Side-chain substitutions in a minibinder against a DUF5615 protein

The target is a DUF5615 domain-containing protein from Actinomycetota.

Target sequence: MRFLIDEMFPPVACVRLGELGHDAVHVRDRGVEACPDQDVAAVAAREGRVLVTENVKDFAAERDLVVVCVLKSRLPAQGMGPHLADLLDGWASANSQPYVGLHWPKTSG

Starting binder sequence: SSLEEERDELRDSFEAFKIIMRYMRSLGDRDGIIKGVNNLSSFLRDILSEVRAQPDSDEVRRAMRLIRALMKGVPAVGKEMLQ

Modelled complex:
């Protein structure tokens, strides 16, 4: 699956996602780190990427995006990038054709 | 505290959820409404289970109260959108 990883998550998540067979880029890699939300949304839409963010309210008005909402508080602080990548891989396996809108991936506990 | 931050994020998630549900209703996308309700409800259920397993505290009790309220609110919004 194609992902755009927002600035609050570590870029190393993209490395792990690549190892799992996904096409992931970080907002840093597109020059939109610390940019207005509409610039981030425009990159996601233009490149056909699922946006991965903690700031779901900032993207609720974006009507053409698949947004995966991940809370940093639910990821281990140590190894956050790899854990995020594993979470997204599981979500992508369960959502091969995700509906346009907001998704909150399940955390198996 | 991380529970206080999580409570704020859950409130924001619910506000965003309501916005998307209204949009799906405007499109007549009943399947999207049902799937969105099921997804957020399942997510909240998982969070409640994990918060409930933590040592008792005022923050834990406040978080559980919010999560339980949202777990009622999510399907209520869905029912309203499907009318």

All structures and binding outcomes described here are computed predictions, and none has been measured in an experiment.

1. A16W enlarges an alanine in the binder's first helix that rests against the target's Val56 and Lys57. The variant scores below its parent, the best design so far, which here is the starting sequence. Trp16 touches Lys57 and Ala60 of the target, while the binder's Ile19 loses its contact with Ala60. The indole is probably too bulky for this close approach.

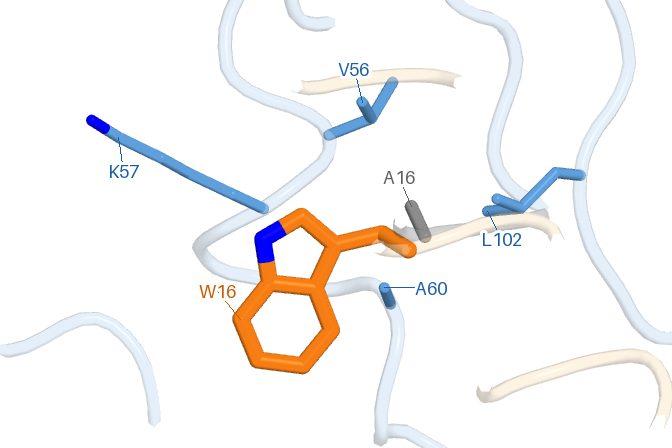
A16W, with the old side chain in gray, the new one in orange, and target residues Val56, Lys57, Ala60 and Leu102 in blue. Throughout, dashed lines are the polar contacts of just the one model drawn; the text goes by what most predictions agree on, which may be fewer bonds.

2. E6L/D12E/L40F alters both interface helices. In the parent, Glu6 and Asp12 form salt bridges with the target's Arg74 and Lys57, respectively, and Leu40 lies against its Trp104. Computed binding is essentially unchanged, and the parent stays. Leu6 and Glu12 only graze the target, Phe40 still meets Trp104, and the binder's Ser13 loses its hydrogen bond. The salt bridges may be dispensable, although opposing effects could cancel.

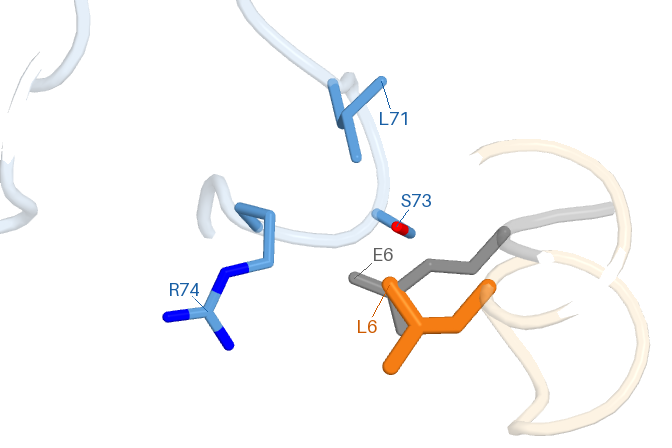
E6L beside the target's Leu71, Ser73 and Arg74.

3. E50Q neutralizes a second-helix glutamate that pairs with the target's Arg74 and hydrogen-bonds to its Thr107. Computed binding goes down sharply, and the binder can no longer be placed reliably. Because glutamine has nearly the same shape and can still form hydrogen bonds, the negative charge is probably what matters.

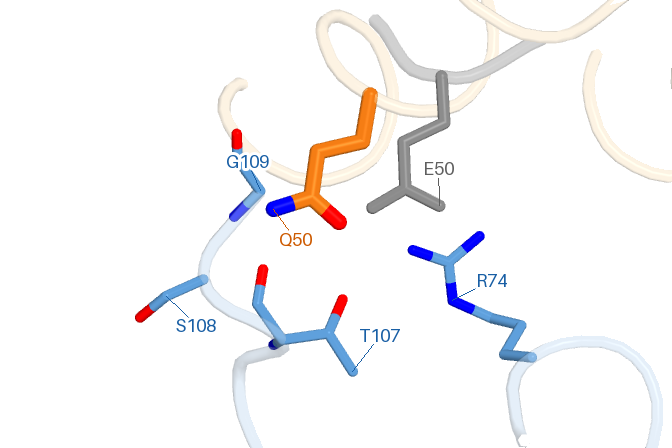
E50Q laid onto the parent's pose, with target residues Arg74, Thr107 and Ser108.

4. A16Q puts a longer, polar side chain where alanine meets the target's Val56 and Lys57. This variant scores below the parent. Gln16 keeps both neighbors, but the binder's Ile19 and Asn39 lose their packing against the target's Ala60 and Trp104, respectively. Even a flexible extension here seems to disturb the surrounding fit.

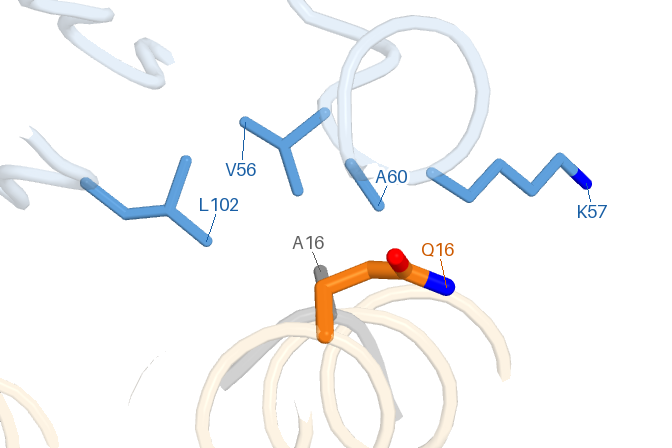
A16Q among the target's Val56, Lys57, Ala60 and Leu102.

5. N39I replaces a second-helix asparagine that lies against the target's Trp104 and hydrogen-bonds to its backbone. The result falls far below the parent, with no dependable structure for the complex. An isoleucine side chain cannot form that bond, so it may leave a polar backbone group covered and without a partner.

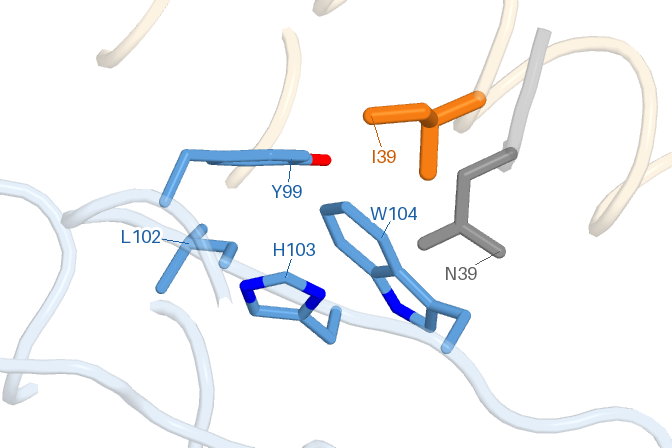
N39I near target residues Tyr99, Leu102, His103 and Trp104.

6. D12V removes the first-helix carboxylate that lies along the target's Lys57 and pairs with its charge. Computed binding holds about level, and the substitution is not kept. Val12 hardly reaches the lysine. The salt bridge apparently adds little, as often happens when water competes well for both charges.

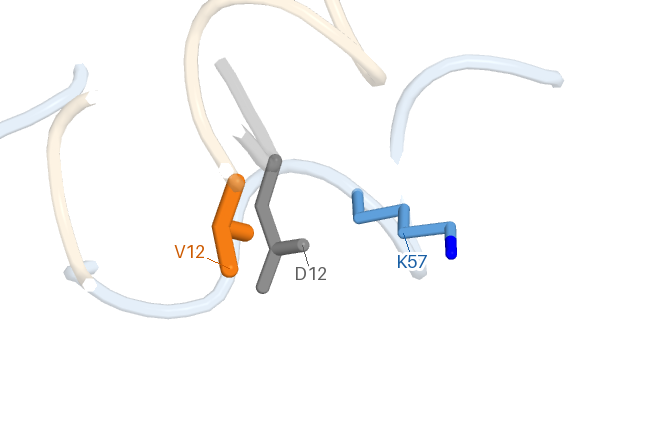
D12V opposite the target's Lys57.

7. D12A trims the same aspartate, the partner of the target's Lys57, to a methyl group. The variant scores about even with the parent, which is retained. Ala12 makes only glancing contact with the lysine. Together with the valine result, this suggests that position 12 requires neither a charge nor a particular shape.

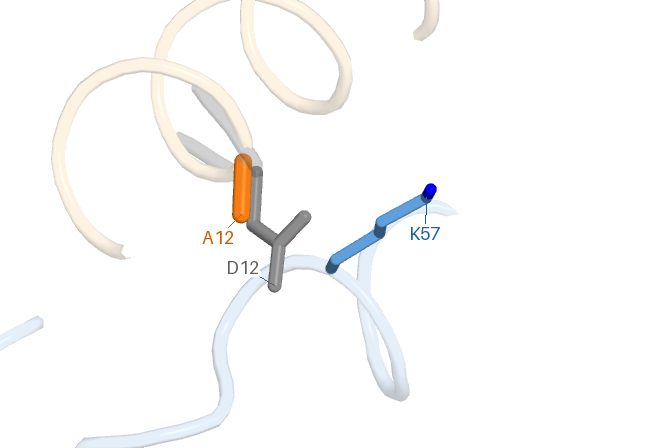
D12A with target residue Lys57.

8. F43I exchanges a second-helix aromatic ring, seated against the target's Leu71 and Trp104, for a branched aliphatic group. There is no appreciable change in computed binding, so Phe43 stays. Ile43 leaves Leu71 but touches Trp104 and the target's Lys106, while the binder's Glu9 gains hydrogen bonds to the target backbone at Lys72 and Ser73. A nonpolar group may suffice here, or the new contacts may offset a loss.

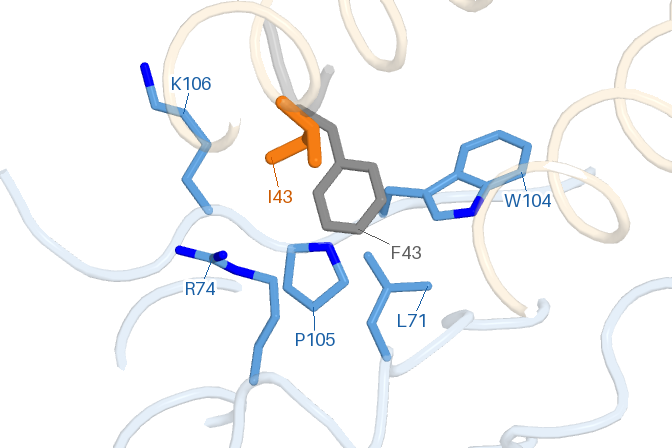
F43I amid the target's Leu71, Arg74, Trp104, Pro105 and Lys106.

9. Y23G strips away a first-helix side chain that leans on the target's Arg63. The variant roughly ties with the parent and is not carried forward. The backbone of Gly23 now hydrogen-bonds to Arg63, suggesting that the ring contributes little or that this bond makes up for it.

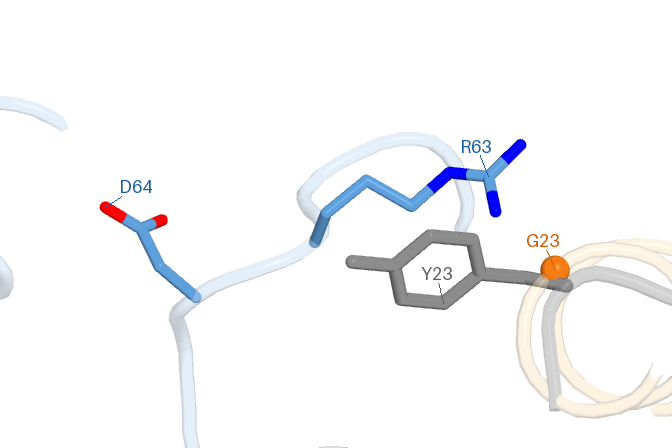
Y23G next to target residues Arg63 and Asp64.

10. S13D introduces a charge at a first-helix serine that nestles against the target's Trp104 and hydrogen-bonds to it. Computed binding goes down steeply, leaving the binder's position uncertain. A likely explanation is that aspartate is both larger than serine and much more costly to strip of water beside an indole ring.

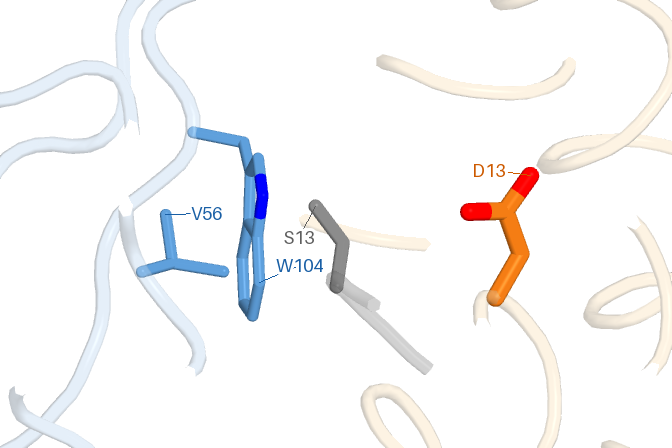
S13D superposed on the parent's pose, with the target's Val56 and Trp104.

11. N39V sets a small hydrophobic residue in place of the asparagine bonded to the target backbone at Trp104. It scores far below the parent and yields no trustworthy binding geometry. Since valine fares like the larger isoleucine, the missing amide is a likelier cause than size, although the branched shape they share may also suit the helix poorly.

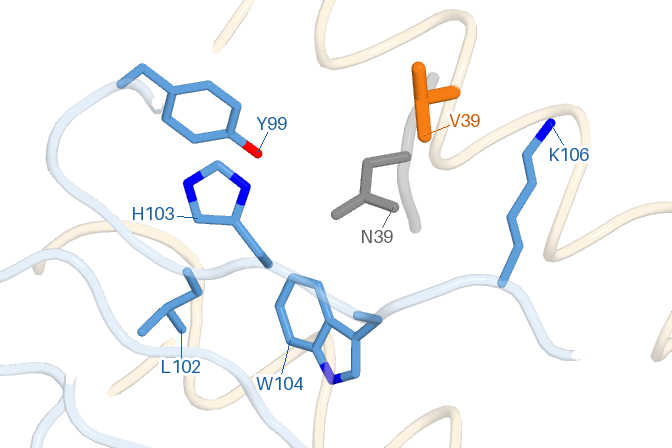
N39V laid onto the parent's pose, near target residues Tyr99, Leu102, His103 and Trp104.

12. D46E adds a methylene group to a second-helix aspartate that only brushes the target's Arg74 and Lys106. Computed binding goes up, and this variant becomes the parent. Glu46 forms a salt bridge with Arg74, lies against Lys106 and neighboring Thr107, and hydrogen-bonds to the threonine's side chain and backbone. The added length probably brings the carboxylate within reach of these partners, outweighing packing lost by the binder's Glu9, Met24 and Asn39.

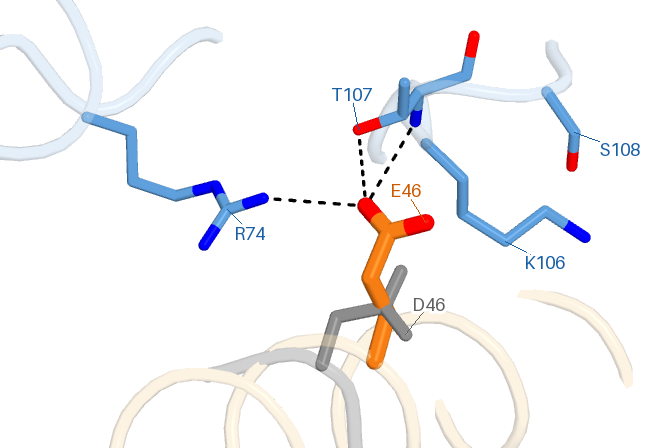
D46E facing the target's Arg74, Lys106, Thr107 and Ser108.

13. A16M places a flexible, nonpolar chain at the alanine adjoining the target's Val56 and Lys57. The variant scores far below the new parent, and its placement is unreliable. Aromatic, polar and aliphatic replacements all lower computed binding here, which points to limited room. The contacts do not explain why methionine costs so much.

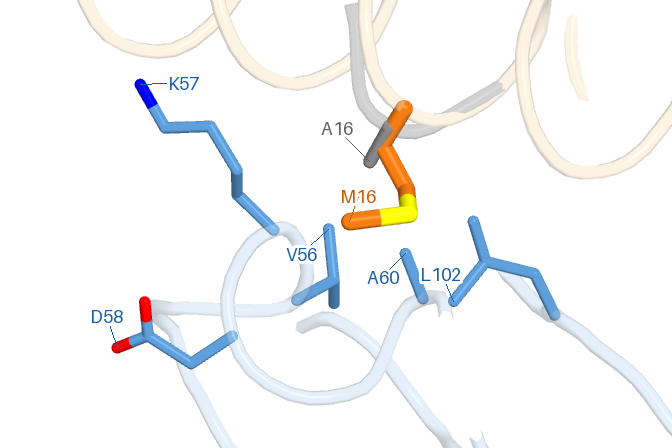
A16M with target residues Val56, Lys57, Ala60 and Leu102.

14. S13T/I19Y/N39W enlarges the serine and asparagine that hydrogen-bond to the target's Trp104, along with the isoleucine touching its Ala60. Computed binding goes down by a wide margin, and no well-defined complex emerges. Loss of the Asn39 amide would be consistent with the other substitutions at that position, but the three effects cannot be separated.

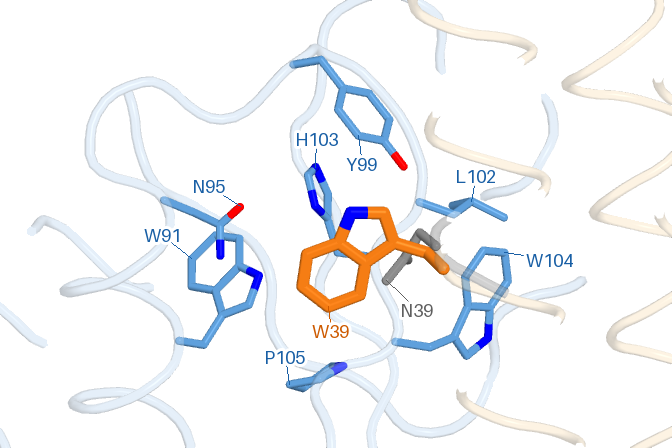
N39W among the target's Tyr99, Leu102, His103, Trp104 and Pro105.

15. I19M/L40I/S42W changes a first-helix residue resting on the target's Ala60 and second-helix residues touching its Trp104 and Lys106. The combination scores below the parent. Each new side chain keeps the old partner, with Met19 also reaching the target's Ala61 and Trp42 its Pro105. However, the binder's Glu46 loses its packing against Lys106 and its bond to the target backbone at Thr107. Trp42 may crowd that loop, though no variant tests it alone.

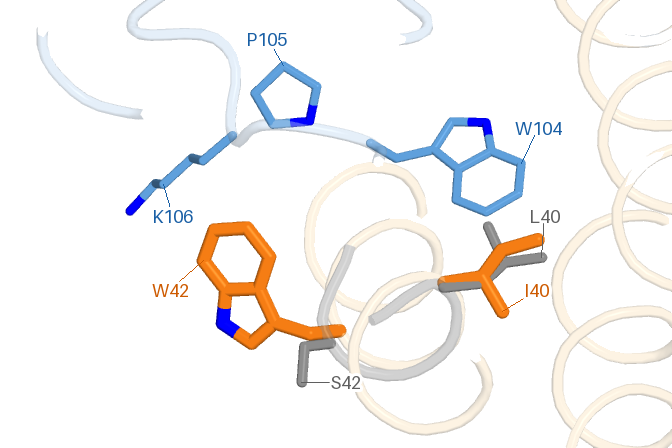
S42W and L40I beside target residues Trp104, Pro105 and Lys106.

16. I20N swaps a first-helix isoleucine, in contact with the target's Leu102, for a polar residue of similar size. Computed binding goes up greatly, making this the parent, with Glu46 retained. Asn20 still touches Leu102, and it also settles against the target's Ala60 and hydrogen-bonds to its backbone. The amide probably satisfies a backbone group that isoleucine cannot, showing how a patch of nonpolar residues can favor a polar partner.

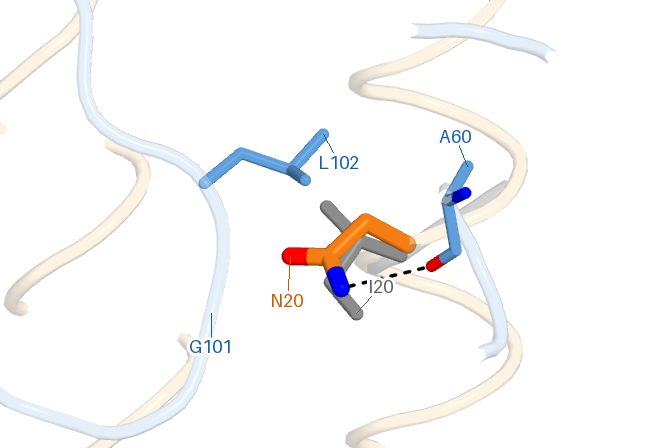
I20N near the target's Ala60, Gly101 and Leu102.

17. E6L/Y23V/I47V removes the glutamate paired with the target's Arg74, shrinks the tyrosine lying along its Ala61, Glu62 and Arg63, and shortens a second-helix isoleucine that also touches Arg74. The variant scores above the parent and replaces it. Leu6 and Val47 both rest against Arg74, and Val23 keeps Ala61 and Arg63. The binder's Phe17, Ile19 and Leu27 gain contacts with the target's Trp104, Ala61 and Arg63, respectively. The first helix may seat more closely, but no single substitution can be credited.

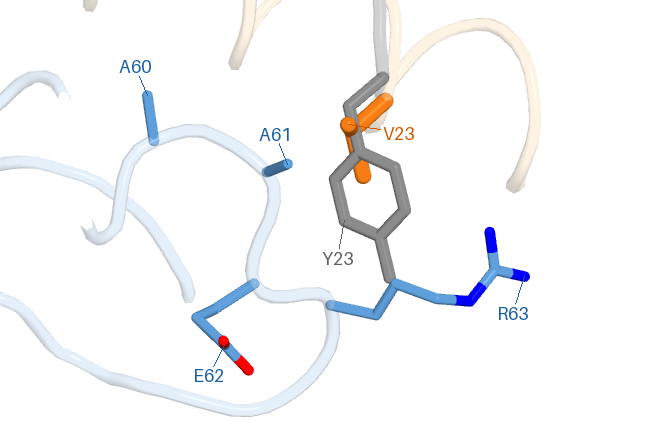
Y23V alongside target residues Ala60, Ala61, Glu62 and Arg63.

The best design overall carries E6L/I20N/Y23V/D46E/I47V. Its computed binding is far above that of the starting binder, and its interface is predicted with confidence.

Final binder sequence: SSLEELRDELRDSFEAFKINMRVMRSLGDRDGIIKGVNNLSSFLREVLSEVRAQPDSDEVRRAMRLIRALMKGVPAVGKEMLQ

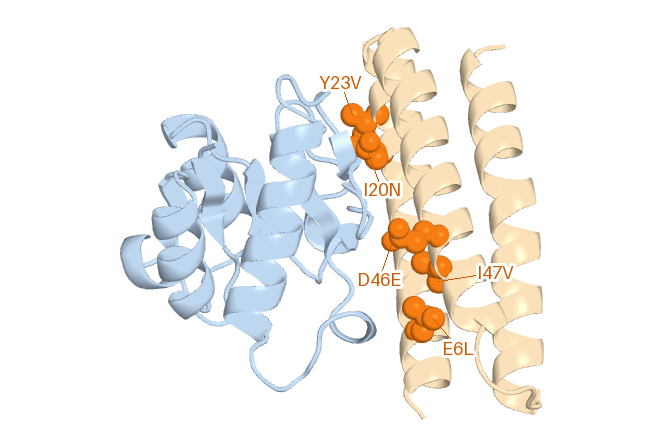
The whole final complex, with the target in pale blue, the binder in pale orange, and side chains that differ from the start as orange spheres.

Against this target, the predictions favor compact polar side chains placed precisely within a nonpolar surface. The binder's Ser13 hydrogen-bonds to the target's Trp104, which the binder's Phe17, Leu40 and Phe43 surround. Asparagines at binder positions 20 and 39 engage the target backbone at Ala60 and Trp104. Negative charge is favored on the second helix, where glutamates at positions 46 and 50 reach the target's Arg74. Position 16 does best as alanine, and Leu6, Val23 and Val47 are favored as a set.

Binder position 12 is tolerant, position 23 needs no ring, and position 43 accepts isoleucine. The predictions argue against enlarging Ala16, putting aspartate at position 13, making Asn39 hydrophobic or neutralizing Glu50. With less certainty, they also disfavor bulk at position 42, beside the target loop that Glu46 engages.